# Design review: a minibinder against a bacterial DUF559 domain-containing protein

The target, a bacterial DUF559 domain-containing protein: MAWKYEKPQLKNMARSLRSNMTDAERKLWSELRGKKINNLQFYRQRPIGRYIVDFYCPKKNLVIEIDGGQHYEDMAIKLDEKRTNYLKEEFNLRILRFTNLEVLKNIEGVIIRLIEETK

The starting minibinder, 68 residues long: MNKNKSWKERYIELIKELKKIAKEDPEFADNIIEFLEFGQSEEQMLYLLDILEEEAEDLLKVIKKEKQ

In silico complex, binder last:
Amino acid sequence: MAWKYEKPQLKNMARSLRSNMTDAERKLWSELRGKKINNLQFYRQRPIGRYIVDFYCPKKNLVIEIDGGQHYEDMAIKLDEKRTNYLKEEFNLRILRFTNLEVLKNIEGVIIRLIEETK
Amino acid sequence: MNKNKSWKERYIELIKELKKIAKEDPEFADNIIEFLEFGQSEEQMLYLLDILEEEAEDLLKVIKKEKQ
């Protein structure tokens, strides 16, 4: 599968590559790395079109994202929908979203969900 | 230990590992190589190498475990 980027999108993605992992991202990555979930390879920090996604599993056409807010204003919800629709329509990807709190405080539930979604 | 390897030395070593991995998992090697091509500066390459060396090391451990 080709990961083609337009030059302006690549420039924007290169800027975001300088971020360190958050605690939630680190915690979830520790459960995904090494093929721990259904023997599937996950990748992190991958550019897909105009976005950089937190985690990506090509075999299941799956993107996992960790959202930072506890409460969403209507605008933030619409921006998440725009991102989700773009990834689904242009790249045929599924998006699973978890909050920071779900990952940090209920990692067992997150992992159960991921195992079910990647069967 | 930080051996003061340049990013170019790290790049070359990762490519050698990927050639070995490609015999077992060519899709993995392709994913890593495509992301490496994203790097346009030393800073970007250092960031990419930090991510990608870890992913390659993880896969090599999985491969070794499966062969035992």
């Amino acid at each position: 599968m080709a990961w083609k980027y337009e030059k302006p999108q690549l420039k924007n993605m290169a800027r975001s590559l300088r971020s360190n992992m958050t605690d939630a991202e680190r915690k979830l990555w520790s459960e995904l790395r090494g093929k721990k979930i259904n023997n599937l390879q996950f990748y992190r920090q991958r550019p897909i079109g105009r976005y950089i996604v937190d985690f990506y599993c090509p075999k299941k056409n799956l993107v996992i994202e960790i959202d930072g807010g506890q409460h969403y204003e209507d605008m933030a919800i619409k921006l998440d929908e725009k991102r989700t629709n773009y990834l689904k329509e242009e790249f045929n990807l599924r998006i699973l979203r978890f909050t920071n709190l779900e990952v940090l405080k209920n990692i067992e539930g997150v992992i159960i969900r991921l195992i079910e979604e990647t069967k | 230990m930080n051996k003061n390897k340049s990013w170019k030395e790290r790049y070359i070593e990762l490519i050698k590992e990927l050639k070995k991995i490609a015999k077992e998992d060519p899709e993995f090697a392709d994913n890593i190589i495509e992301f490496l091509e994203f790097g346009q500066s030393e800073e970007q390459m250092l960031y990419l190498l930090d991510i990608l060396e870890e992913e390659a090391e993880d896969l090599l451990k999985v491969i070794k475990k499966e062969k035992q």

The site centres on a target strand running from Tyr43 to Pro47, which includes Arg44 and Arg46. On one side, target Leu10, Met13, Ala14 and Leu17 form a hydrophobic patch. On the other, target Trp29, Arg33, Gly34 and Lys35 form a basic edge. The binder covers the site mainly with phenylalanines from helix 2 and a mixture of nonpolar and acidic side chains from helix 3.

All structures and binding outcomes here come from computation, and none has been measured. Each mutant is built on and compared with the baseline, the best design up to that point. Residues belong to the binder unless labelled as the target's.

## The polar contacts around target Arg46

The N31I mutant makes a predicted interaction that is far weaker than that of the starting baseline. Asn31, on helix 2, rests against target Tyr43 and hydrogen bonds to target Arg46. Isoleucine cannot form that bond, which may be why the mutant has no reliably modelled position on the target.

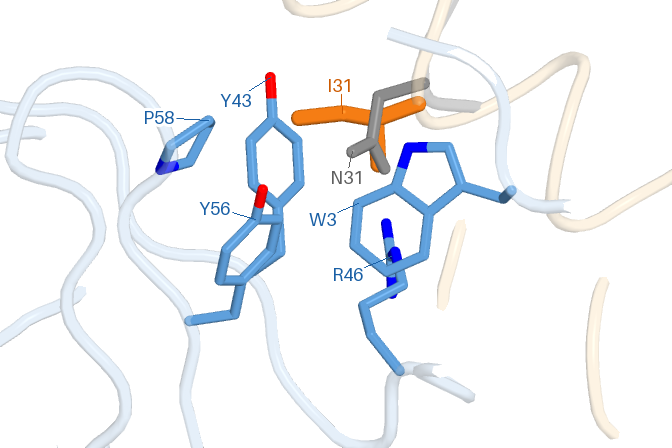
N31I overlaid on the baseline pose, with the old side chain gray, the new one orange, and target residues including Tyr43 and Arg46 blue. Dashes in these pictures mark polar contacts in a single prediction; a bond that most other predictions lack is treated as absent in the text.

Benchmarked against the baseline, N31F/I32W ranks far lower for predicted binding. Phenylalanine also removes the amide at position 31, while tryptophan adds bulk where Ile32 only grazes target Arg46. No dependable complex emerges, and either lost hydrogen bonding or crowding could be responsible.

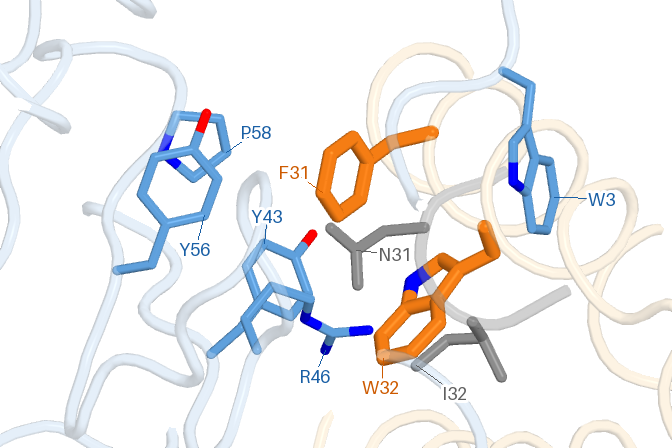
N31F/I32W beside target Trp3, Tyr43 and Arg46.

For binding to the target, E54L/E55F is predicted to be very harmful. On helix 3, Glu54 hydrogen bonds to target Trp29 and forms salt bridges with target Arg33 and Arg44. Glu55 pairs with target Arg46 and bonds to the backbone of target Arg44. The mutant's placement is uncertain, plausibly because hydrophobic side chains leave these arginines without charged partners.

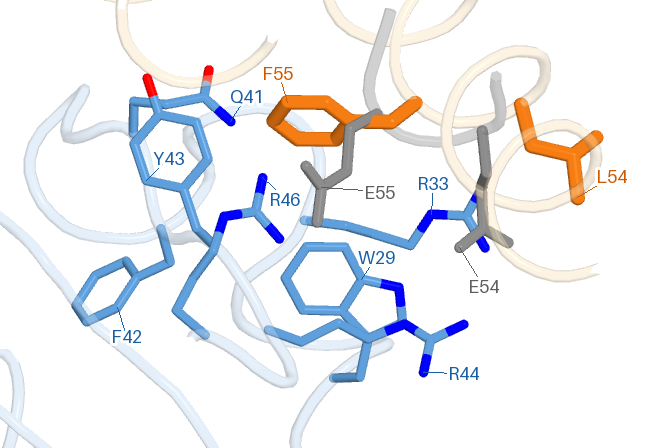
E54L/E55F overlaid on the baseline pose near target Trp29, Arg33, Arg44 and Arg46.

## The hydrophobic patch and the interface rim

With E37K/F38Y, the modelled interaction gains a great deal of strength over the baseline. Phe38, on helix 2, lies against target Tyr5, Leu10, Met13, Ala14 and Pro47; tyrosine keeps only target Tyr5, Leu10 and Pro47. Position 37 has no persistent target contact with either charge. The contacts do not explain the gain, and neither mutation can be credited alone. Both are carried forward.

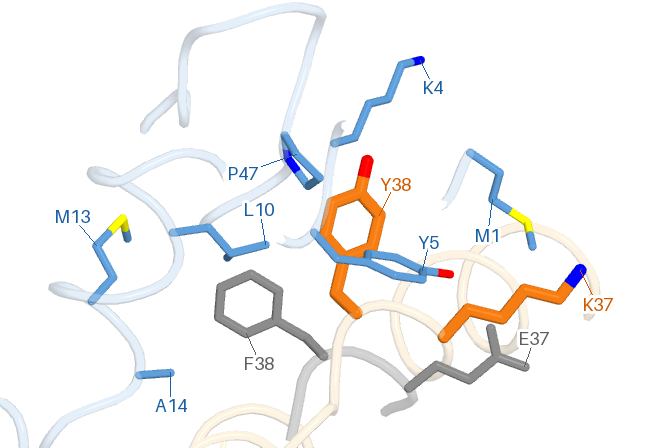
E37K/F38Y with target Tyr5, Leu10, Met13 and Pro47.

Set against this new baseline, K37Y/E66S ranks far lower for computed binding. Lys37 has no stable partner, and Glu66, late in helix 3, only brushes target Asn39, yet the mutant cannot be placed reliably. Such sparse contacts offer no clear reason for the loss.

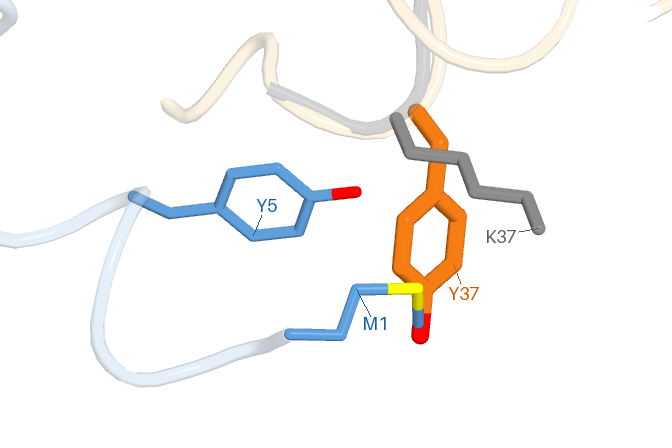
K37Y overlaid on the baseline pose near target Met1 and Tyr5.

V62Q is very damaging to predicted binding. Val62, on helix 3, sits against target Gly34, where the absence of a side chain allows a close approach. A compact nonpolar residue probably fits there better than the longer, polar glutamine, although the mutant gives no trustworthy complex to inspect.

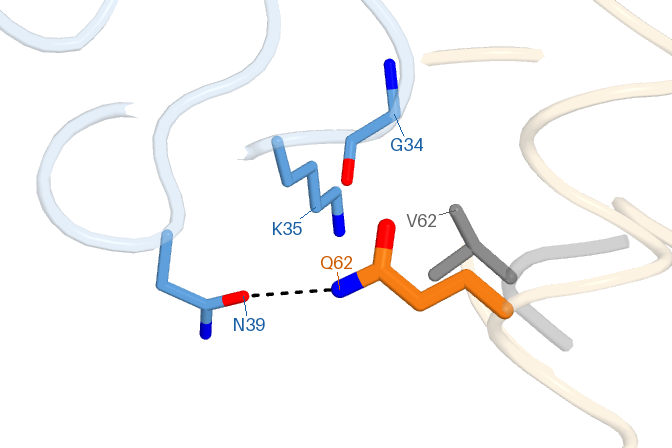
V62Q beside target Gly34, Lys35 and Asn39.

The D30K mutant loses much of the baseline's computed interaction strength. Asp30, on helix 2, makes no lasting target contact, so direct contacts cannot explain why the binding mode becomes uncertain. Reversing the charge might disturb the helix or reduce attraction to this basic site.

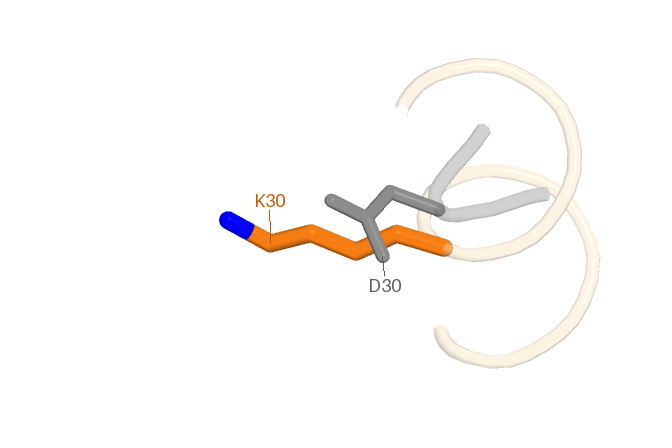
D30K overlaid on the baseline pose, with no target residue close enough to draw.

Compared with the baseline, E43D/E54K ranks far lower for predicted binding. Glu43, early in helix 3, leans on target Arg15, while Glu54 engages target Trp29 and Arg33. The mutant has no well-defined binding mode. Repulsion between Lys54 and target Arg33 is a likely cause, though the shorter side chain at position 43 may contribute.

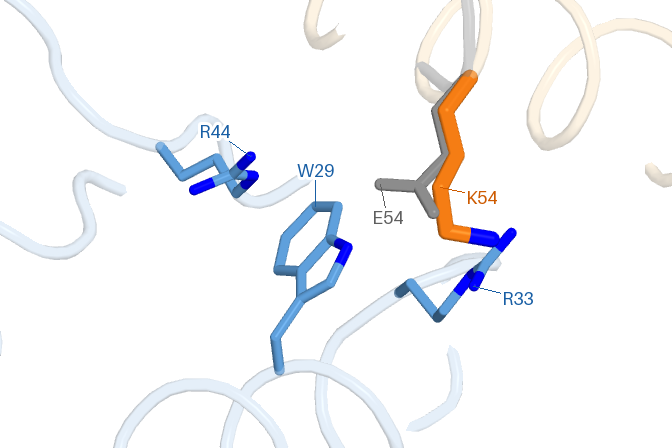
E54K overlaid on the baseline pose near target Trp29, Arg33 and Arg44.

For modelled binding, I32Q/Y38F is beneficial, and it becomes the baseline. Gln32 skims target Arg46 much as isoleucine does. The restored Phe38 touches target Met13 and Pro47, whereas tyrosine meets target Tyr5, Leu10 and Pro47. Elsewhere, Tyr47 loses a hydrogen bond to target Gln45. These shifts do not readily explain the gain. However, the design now differs from the start only by I32Q/E37K, so its predicted advantage does not require Tyr38.

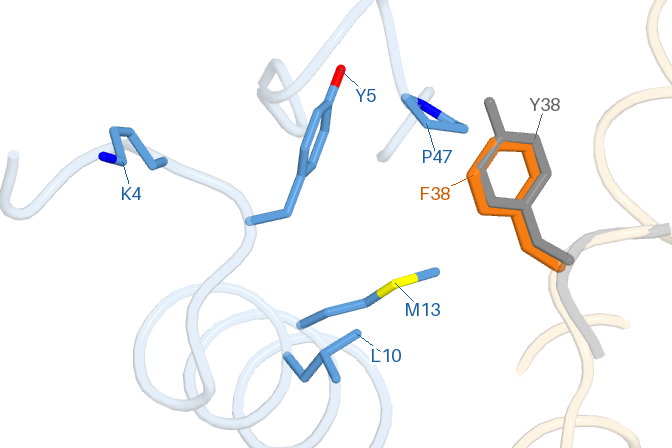
Y38F with target Tyr5, Leu10, Met13 and Pro47.

## The basic edge and the central strand

The predicted interaction of the D58E mutant weakens sharply against the baseline. Asp58, on helix 3, forms a salt bridge with target Arg33; glutamate still touches that arginine but loses the bridge. Glu54 also stops packing against it, although Ile51 gains a backbone hydrogen bond with target Arg44. Since the charge is unchanged, the extra methylene probably spoils the geometry of the ion pair.

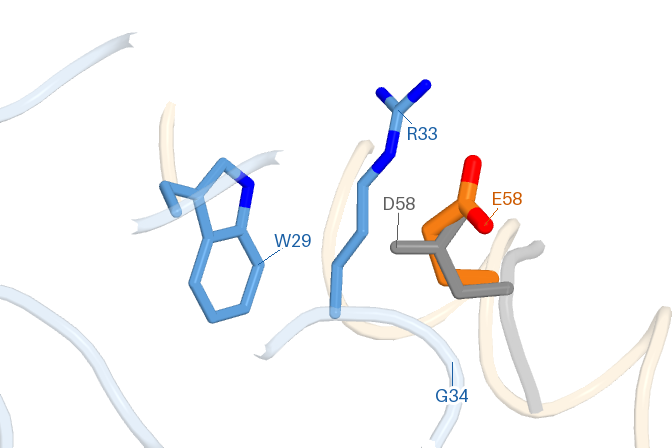
D58E beside target Trp29, Arg33 and Gly34.

E43Q/I51Q ranks below the baseline for computed binding. Position 43 gives up a faint contact with target Arg18. On helix 3, Ile51 covers target Arg44 and Gln45, whereas glutamine contacts just the arginine and hydrogen bonds to its backbone. Glu55 loses its own bond to that backbone and its contact with target Tyr43. That disturbance may outweigh the new contacts that Glu34, Phe35 and Gln44 make with target Trp3, Leu17 and Ala14, respectively.

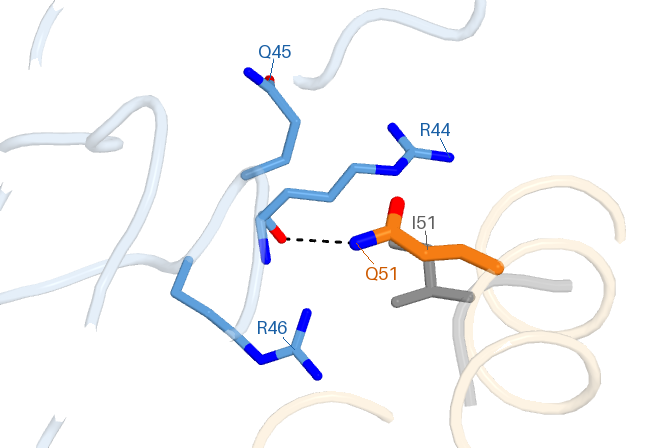
I51Q against target Arg44, Gln45 and Arg46.

L52P is expected to harm binding severely. Leu52 has only marginal contact with target Arg46, but it lies in the middle of helix 3. Proline lacks the backbone hydrogen bond donor that a helix needs, so distortion could explain the absence of a credible complex.

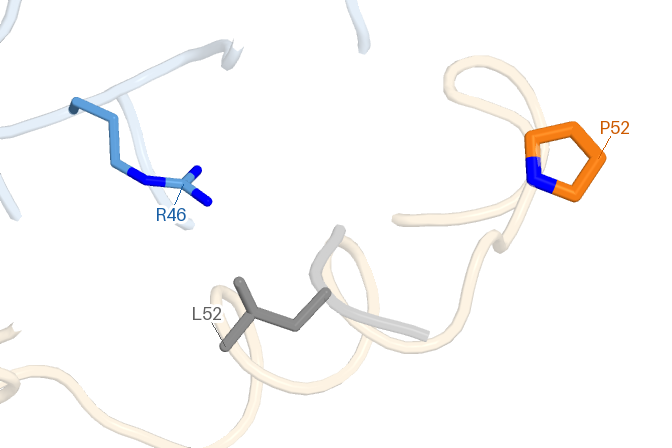
L52P overlaid on the baseline pose near target Arg46.

The F35Y/E43D mutant roughly keeps the baseline's predicted interaction strength and is not carried forward. On helix 2, Tyr35 preserves the ring's contacts with target Gln45, Arg46 and Pro47 and adds a hydrogen bond to the backbone of target Gln45. Asp43 loses the glancing contact with target Arg18. The new bond may only repay the cost of taking the hydroxyl out of water, or the mutations may offset each other.

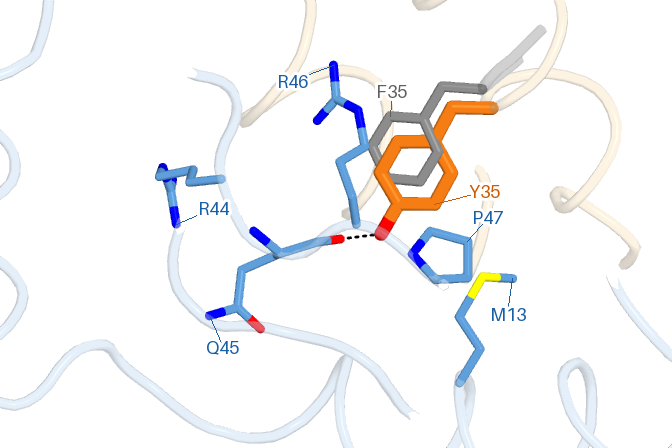
F35Y against target Gln45, Arg46 and Pro47.

## The target loops and the strand between them

Benchmarked against the baseline, Y47K ranks higher for predicted binding and is carried forward. Tyr47, on helix 3, rests on target Leu17. Lysine keeps that contact, reaches target Ser19 and hydrogen bonds to the backbone of target Leu17. Its flexible stem and terminal amine seem suited to a loop offering both nonpolar surface and a backbone carbonyl. Gln40 and Leu48 also settle against target Leu10 and Leu17, respectively.

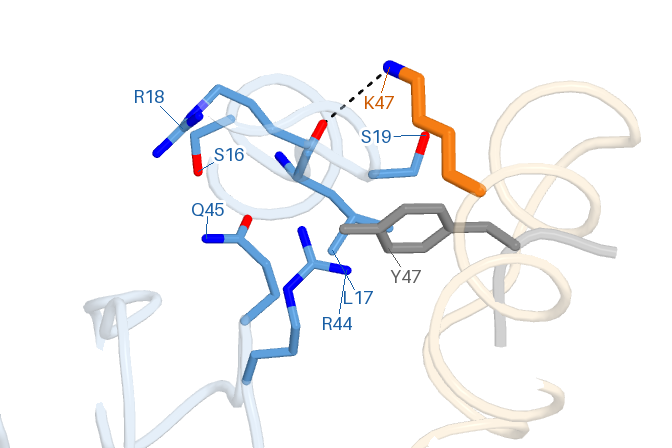
Y47K beside target Leu17, Arg18 and Ser19.

For computed binding, D25K/L52T is highly detrimental. Asp25, in a binder loop, forms a salt bridge with target Lys35, which a lysine would be expected to repel. Threonine, replacing Leu52 at the fringe of target Arg46, is also less suited to a helix. The binder's placement is unresolved, and the two effects cannot be separated.

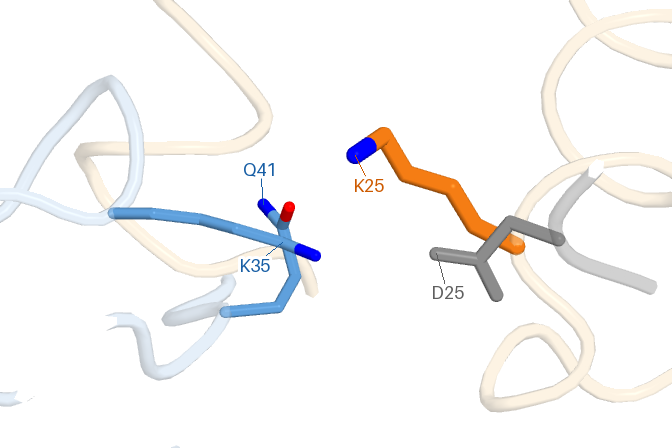
D25K overlaid on the baseline pose near target Lys35 and Gln41.

The modelled interaction of E34N/I51S is far weaker than the baseline's. Glu34, on helix 2, scarcely reaches target Trp3, while Ile51 fits against target Ser19, Arg44 and Gln45. A small, polar serine would probably leave that space poorly filled, but with paired mutations and no reliable complex this remains an inference.

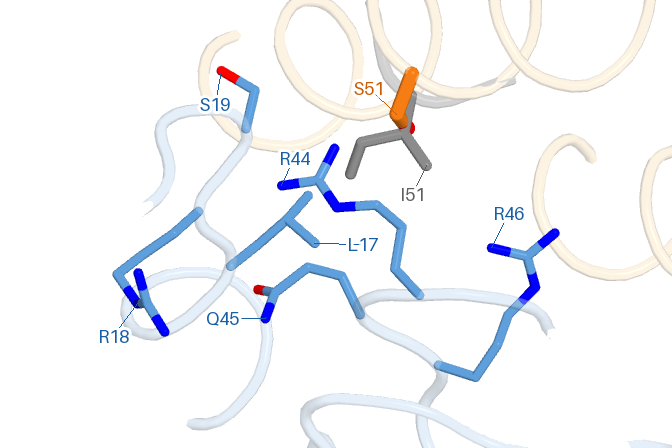
I51S overlaid on the baseline pose near target Ser19, Arg44 and Gln45.

Q32Y/K47F ranks far beneath the baseline for predicted binding. Phenylalanine cannot reproduce the bond from Lys47 to the backbone of target Leu17, and tyrosine adds a large ring where Gln32 just reaches target Arg46. Either could contribute to the lack of a convincing bound arrangement.

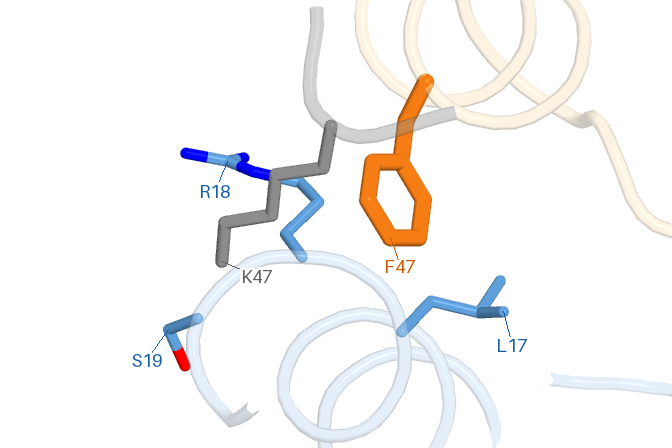
K47F beside target Leu17, Arg18 and Ser19.

Q40D/D58T carries a large cost in expected binding. Aspartate puts a charge in the binder loop where Gln40 meets the nonpolar target Leu10, and threonine removes the charge that pairs Asp58 with target Arg33. Both look chemically unfavorable, but the modelled complex is too uncertain to distinguish them.

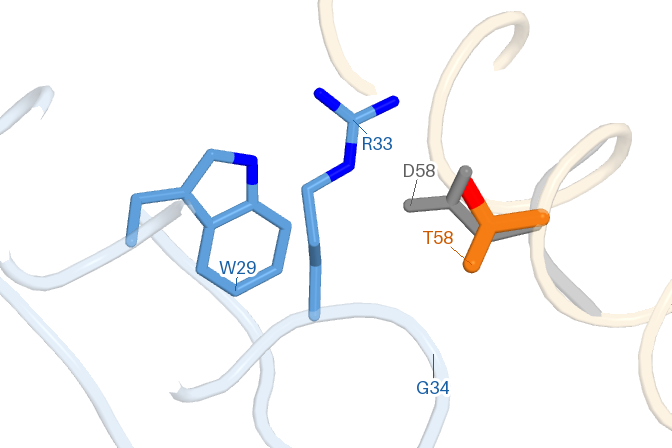
D58T overlaid on the baseline pose near target Trp29, Arg33 and Gly34.

With N31W/E55Q, the predicted interaction loses a great deal of strength. In the baseline, Asn31 and Glu55 both lie against target Tyr43 and hold target Arg46, by a hydrogen bond and a salt bridge respectively. Replacing the small amide with a bulky ring while neutralizing the acid probably undoes this network, and no clear binding mode remains.

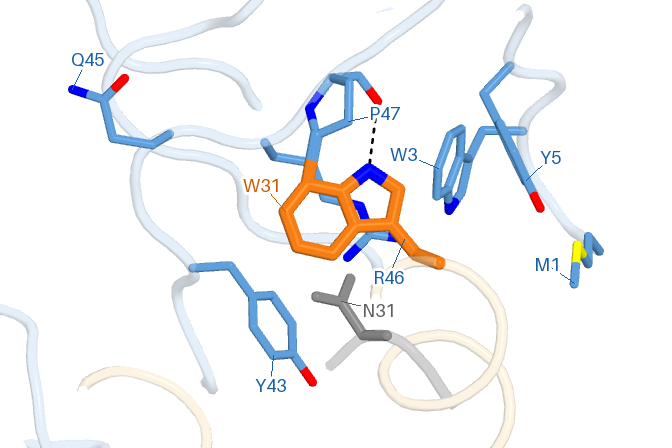
N31W with target Trp3, Tyr43 and Arg46.

## The interface as a whole

The best design overall is I32Q/E37K/Y47K, which ranks far above the start for predicted binding and has a confidently modelled interface.

Its sequence: MNKNKSWKERYIELIKELKKIAKEDPEFADNQIEFLKFGQSEEQMLKLLDILEEEAEDLLKVIKKEKQ

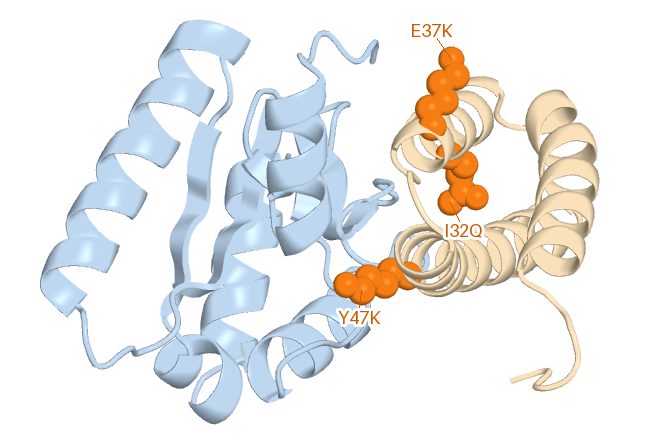
The whole complex, with the target pale blue, the binder pale orange and the I32Q/E37K/Y47K side chains as orange spheres.

The predictions favor acidic side chains facing the target's basic residues: Glu54 and Asp58 at target Arg33, Glu55 at target Arg46, and Asp25 at target Lys35. A small hydrogen-bonding amide, Asn31, also serves target Arg46. Single mutations support Asn31 and Asp58, where even glutamate is a poor substitute; evidence for the other acids comes from paired mutations.

Around these, the models favor aromatic rings at positions 35 and 38 over target Pro47 and the hydrophobic patch, a nonpolar Ile51 on the strand, and a compact Val62 against target Gly34. At position 47 they prefer lysine, which can both pack against the target loop and bond to its backbone. Gln32 and Lys37 are worth keeping, although their individual contributions are unknown.

The predictions argue against hydrophobic residues at position 31, removal or reversal of the interface acids, proline within helix 3 and, less certainly, large rings at 32 or polar residues at 51. As D30K shows, even a position with no persistent target contact can matter greatly to predicted binding.